Student: The target is a DUF427 domain-containing protein from Actinomycetes.

Its sequence is: MKATVDGHVLAEAPDEETIVIEGNVYFPPSAVKHGLLSESDTEYVCPWKGHSQYFDATISGKRVSDVAWSYPDLLADAIEIVGQDFSGYIAFSPRVDVGRG

The starting minibinder is: SAVEARNRRARRLYKRVAKRFKAQFERKKRRLRGKRLSRALRRAIRRHQKAVNIMKEVIELGEGVSIRVSRKYLFALLQAFARFIQVLLAED

Tutor: All the structures and binding outcomes we discuss are computed, not measured.

Student: What does F81H, in the binder's third helix, do?

Tutor: It gives a far better predicted binder and becomes the best design so far. Phe81 rests against target Pro47, whereas His81 hydrogen-bonds to target Tyr44. Binder Gln24 also gains a hydrogen bond to Tyr44, and binder Phe75 meets target Trp48. Histidine probably suits this spot because it keeps a flat ring while offering a polar partner to the tyrosine.

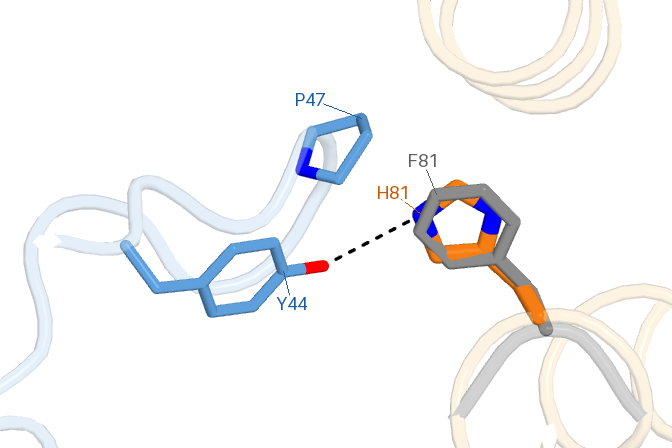
F81H is shown with the old side chain in gray, the new one in orange, and target Tyr44 and Pro47 in blue. Only one of the repeated predictions is pictured each time, with dashes for its possible hydrogen bonds; the text goes by what most predictions agree on, which may be fewer bonds.

Student: With His81 carried forward, how does L13N in the first helix fare?

Tutor: The calculation strongly disfavors it. Leu13 lies against Asp77, Glu80 and Ile81 on a target helix, and with asparagine the binder cannot be placed reliably. A shorter, polar side chain is presumably a poor cover for the nonpolar Ile81.

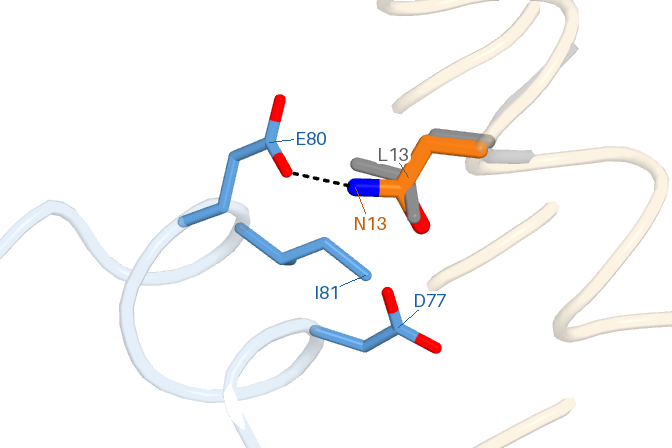
L13N is shown beside target Asp77, Glu80 and Ile81.

Student: And L13E, at the same position?

Tutor: This is also a far poorer predicted binder, so Leu13 stays. Again there is no dependable bound structure. Glutamate would bring a negative charge near target Asp77 and Glu80, but since neutral asparagine also does badly, the likely common cause is the loss of leucine's hydrophobic surface.

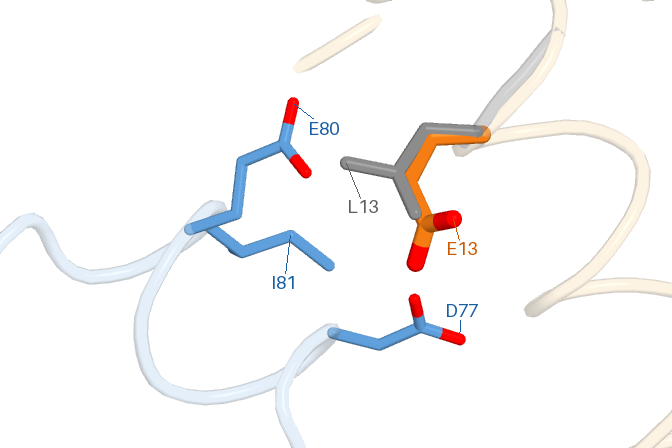
The L13E variant is laid onto the earlier design's pose, with target Asp77, Glu80 and Ile81.

Student: What about R9G, one turn earlier in that helix?

Tutor: Predicted binding is about the same. Arg9 forms a salt bridge with target Glu80, and glycine makes no lasting contact. The bridge seems to add little, as is common when water competes for the charges. The best design so far keeps Arg9.

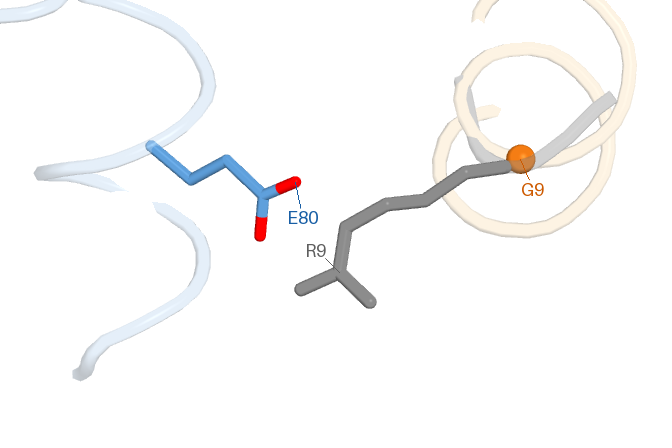
R9G is shown with target Glu80.

Student: How does Q86N, in the third helix, compare?

Tutor: The calculation has no real preference, and Gln86 stays. Glutamine hydrogen-bonds to target Asn24 and lies against Pro94. Asparagine, one carbon shorter, only grazes target Asn24, Trp69 and Pro94. That hydrogen bond therefore looks dispensable, at least when the side chain remains a polar amide.

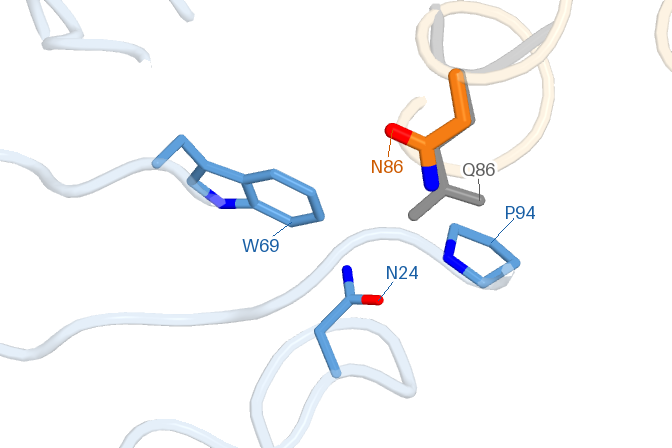
Q86N appears with target Asn24, Trp69 and Pro94.

Student: What happens with Q24Y in the first helix?

Tutor: It is neither favored nor disfavored, so Gln24 remains. Glutamine hydrogen-bonds to target Tyr44 and the backbone of Val45, and touches Pro47. Tyrosine gives up those bonds and packs against Tyr44 and Pro47. Binder Val17 also gains contact with target Ile81, and binder His81 with Pro47. The added packing may offset the lost hydrogen bonds.

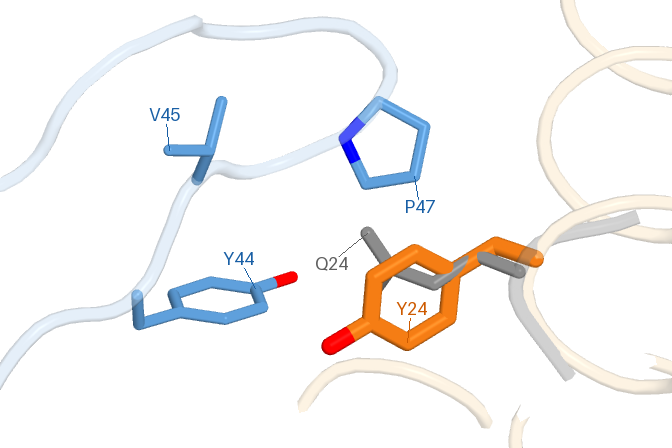
Q24Y is shown with target Tyr44, Val45 and Pro47.

Student: And L74T, in the third helix?

Tutor: That variant is a much poorer predicted binder and is set aside. Leu74 only brushes target Ile81, and threonine has no persistent contact. Binder Phe75 also loses touch with target Trp48. These small changes hardly explain so large a drop. Perhaps threonine, which is polar and less suited to helices, unsettles the binder's own structure.

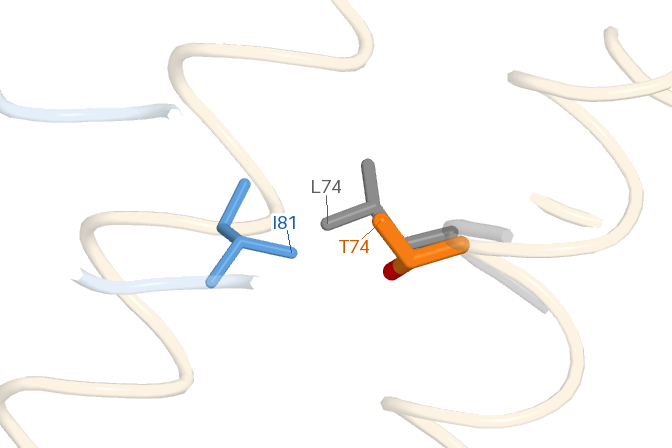
L74T is shown near target Ile81.

Student: Back in the first helix, what does Q24V do?

Tutor: It is heavily disfavored, and the calculation finds no convincing way to seat the binder. Valine cannot make glutamine's side-chain hydrogen bonds to target Tyr44 and Val45, and it is probably too short to replace them with packing as tyrosine does. Position 24 seems to need reach.

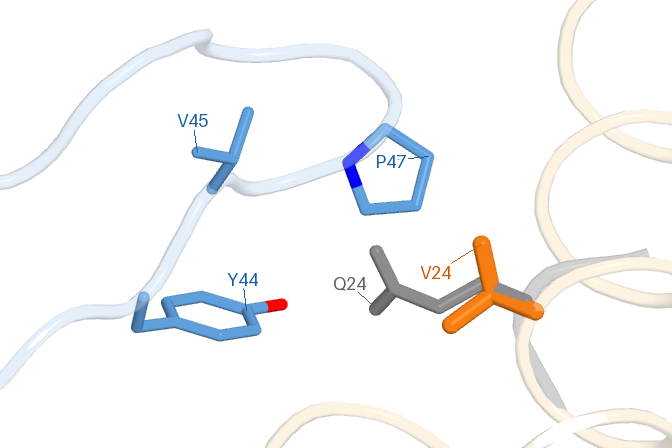
Q24V appears beside target Tyr44, Val45 and Pro47.

Student: What about L89I, near the end of the third helix?

Tutor: The calculation favors it, and Ile89 joins His81 in the best design so far. Leucine contacts target Thr42 and Tyr54, while isoleucine keeps both and adds Asp66. The two side chains are equal in size and both hydrophobic, so the gain plausibly comes from where they branch and how that shape fits the surface.

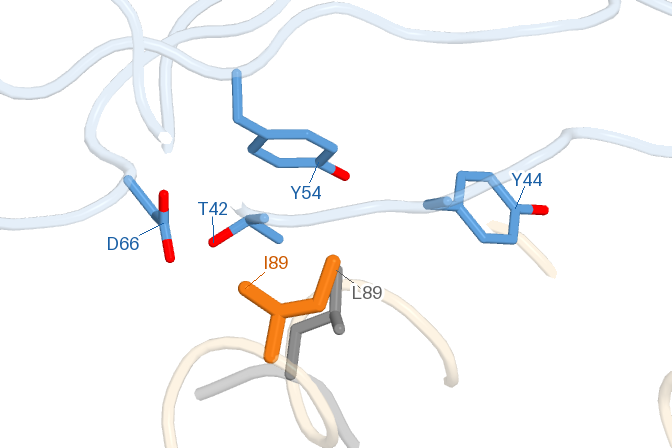
L89I is shown with target Thr42, Tyr44, Tyr54 and Asp66.

Student: From there, how does I89F fare?

Tutor: Predicted binding is far poorer, so Ile89 is kept. Phenylalanine still meets target Thr42 and Tyr54 but trades Asp66 for Tyr44. Farther away, binder Arg71 loses its packing against target Ile81, and binder Phe75 its contact with target Trp48. The bulky ring may shift the way the whole helix lies.

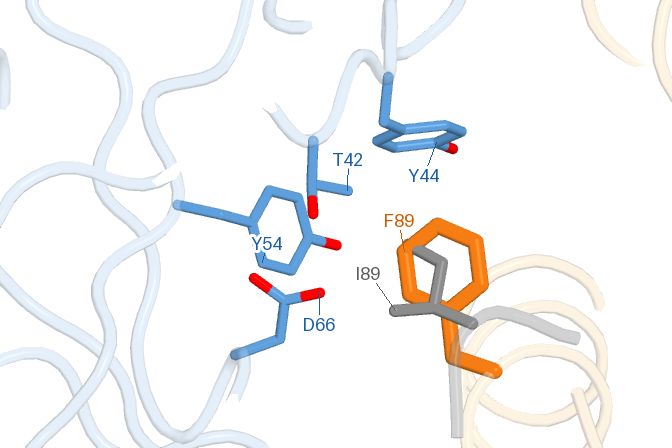
I89F appears among target Thr42, Tyr44, Tyr54 and Asp66.

Student: What is the result of F21W, in the first helix?

Tutor: It is strongly disfavored. Phe21 sits against Pro47 and Trp48 in a target loop. The tryptophan variant yields no trustworthy bound arrangement, so its contacts cannot be read. A reasonable inference is that the double ring is too large for the space beside this loop.

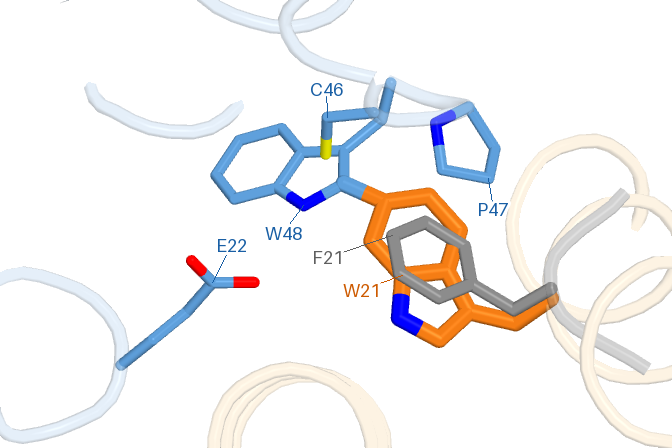
F21W is shown with target Glu22, Cys46, Pro47 and Trp48.

Student: And Q86I, in the third helix?

Tutor: This is a poorer predicted binder. Isoleucine keeps the contacts that Gln86 now makes with target Trp69 and Pro94, but loses the hydrogen bond to Asn24. Binder Val17 also parts from target Trp48, and binder Arg20 from target Pro47. Since asparagine gives up that bond at no evident cost, the trouble may be isoleucine's branched shape or its nonpolar surface near Asn24.

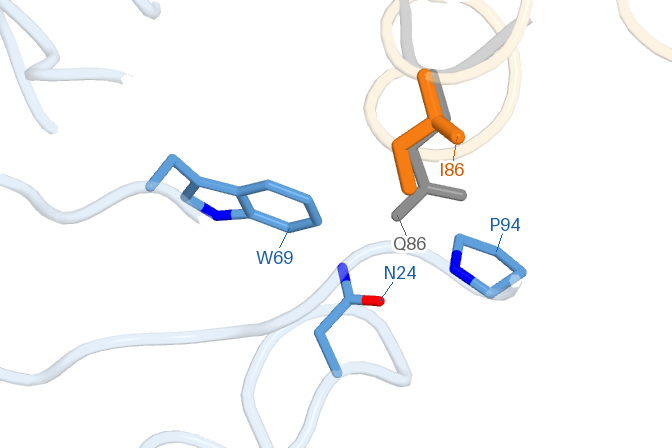
Q86I is shown beside target Asn24, Trp69 and Pro94.

Student: How does L78E, in the same helix, turn out?

Tutor: The calculation disfavors it by a wide margin. Leu78 nestles against target Glu22 and Trp48, and with glutamate the binder's placement becomes uncertain. The substitution would set one negative charge beside another and remove a hydrophobic partner from the tryptophan. Either could account for the result.

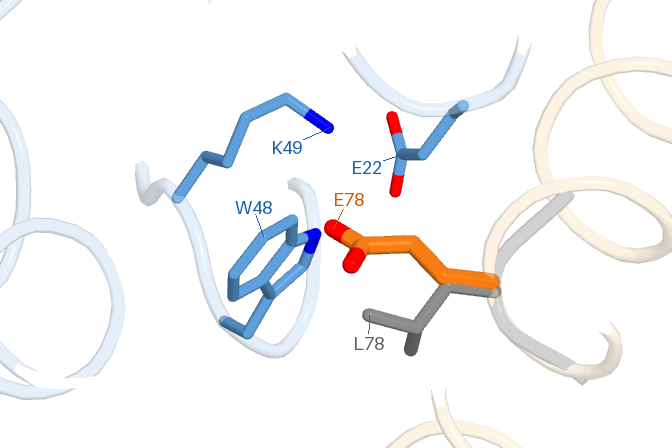
The L78E variant is laid onto the earlier design's pose, with target Glu22, Trp48 and Lys49.

Student: What does F21I do in the first helix?

Tutor: It makes a better predicted binder, so the best design so far now carries Ile21, His81 and Ile89. Isoleucine keeps phenylalanine's contact with target Pro47 but not with Trp48. Binder Val17 gains packing against target Ile81 while binder Arg71 loses it, and binder Phe75 leaves Trp48. The contacts alone do not explain the gain, though together with the tryptophan result it suggests that less bulk fits better here.

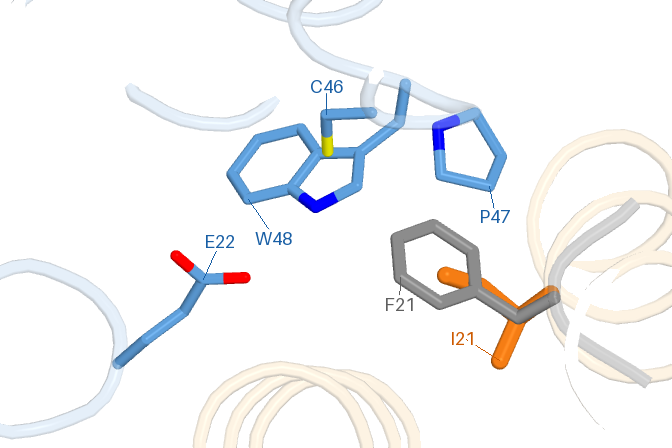
F21I appears with target Glu22, Cys46, Pro47 and Trp48.

Student: On that background, what about L74F in the third helix?

Tutor: The prediction is essentially unchanged, and Leu74 stays. Phenylalanine settles against target Ile81, which leucine barely reaches. Binder Gln86 gains contact with target Trp69, and binder Ile89 with target Tyr44. In exchange, target Ile81 loses its contact with binder Val17 and its backbone hydrogen bond with binder Arg71. Given the threonine result, a sizable hydrophobic residue seems to be what matters.

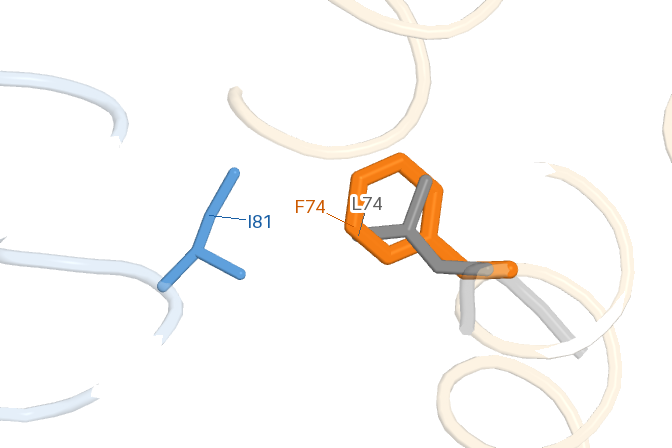
L74F is shown next to target Ile81.

Student: How does H81I, farther along that helix, compare?

Tutor: It is a far poorer predicted binder. The hydrogen bond from binder His81 to target Tyr44 disappears, and isoleucine finds no stable contact, although binder Gln24 gains packing against Tyr44. Both nonpolar residues seen here, phenylalanine and isoleucine, fall well behind histidine, which supports a role for its polar ring.

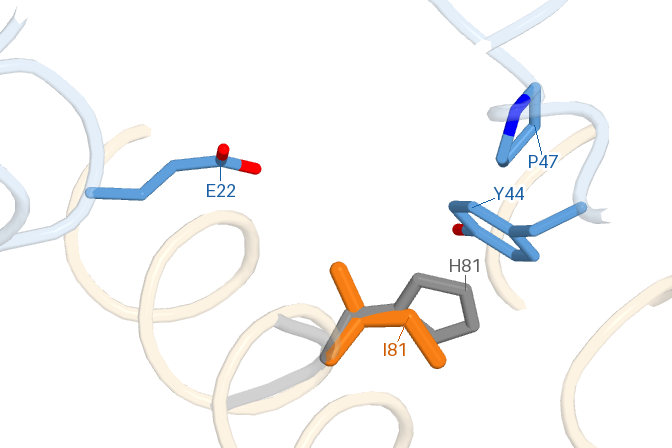
H81I is shown with target Glu22, Tyr44 and Pro47.

Student: And the substitution L78M?

Tutor: It comes out about level, so Leu78 is retained. Methionine touches the same target residues, Glu22 and Trp48, while binder Ile21 picks up Trp48 and binder His81 picks up target Pro47. Unlike glutamate, an uncharged, hydrophobic chain of similar size can apparently do leucine's job.

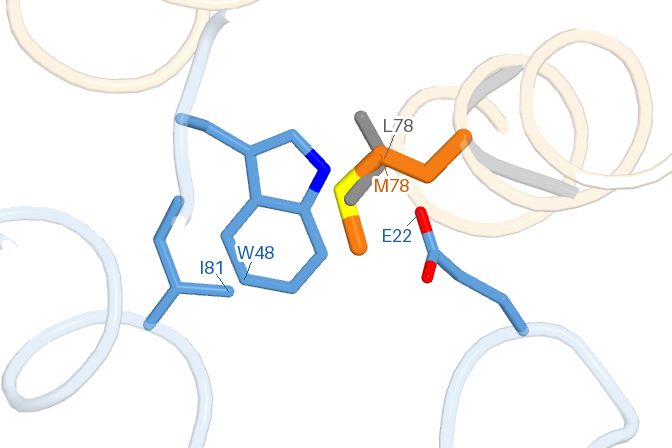
L78M appears beside target Glu22, Trp48 and Ile81.

Student: What happens with R16V, in the first helix?

Tutor: The calculation rates it about the same, and Arg16 stays. Valine loses the salt bridge to target Asp77 and makes no consistent contact, while binder Gln86 gains one with target Trp69. Binder Arg20 also pairs with Asp77, which may make the bridge from Arg16 redundant.

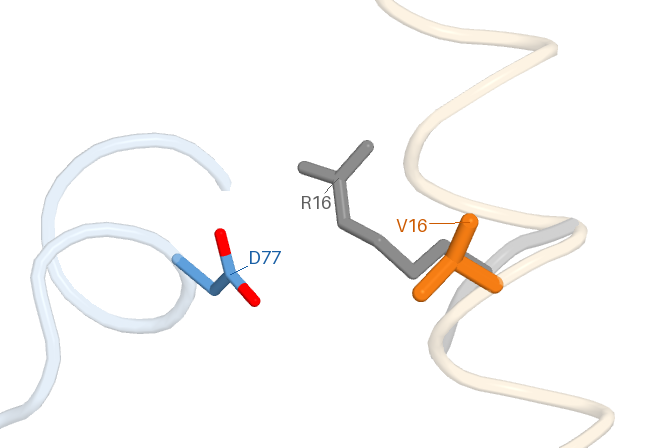
R16V is shown with target Asp77.

Student: Which design ranks best overall?

Tutor: The one carrying F21I/F81H/L89I. It is a far better predicted binder than the start, and its interface is modelled with confidence.

Its sequence is: SAVEARNRRARRLYKRVAKRIKAQFERKKRRLRGKRLSRALRRAIRRHQKAVNIMKEVIELGEGVSIRVSRKYLFALLQAHARFIQVLIAED

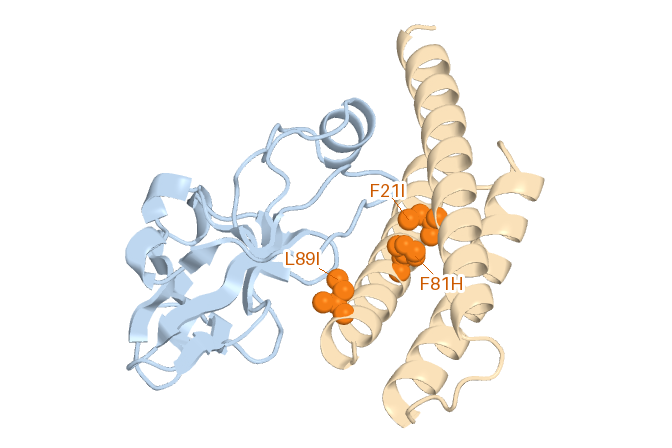
The whole final complex is shown with the target in pale blue, the binder in pale orange, and the side chains changed by F21I/F81H/L89I as orange spheres.

Student: So what does this target want from a binder?

Tutor: The predictions favor well-fitted hydrophobic side chains on the binder's first and third helices. These are leucine at 13 against target Ile81, leucine or methionine at 78 against target Trp48, isoleucine at 21 against target Pro47, and isoleucine at 89 against target Thr42, Tyr54 and Asp66. Binder position 74 accepts leucine or phenylalanine.

Around target Tyr44, they favor a hydrogen-bonding histidine at binder position 81 and a long side chain, glutamine or tyrosine, at 24. At 86, an amide does better than isoleucine. The salt bridges from binder Arg9 and Arg16 each appear dispensable when removed singly.

The calculation argues against polar or acidic residues at 13, glutamate at 78, threonine at 74, valine at 24 and nonpolar residues at 81. It also disfavors tryptophan at 21 and phenylalanine at 89, where fit seems to count for more than size.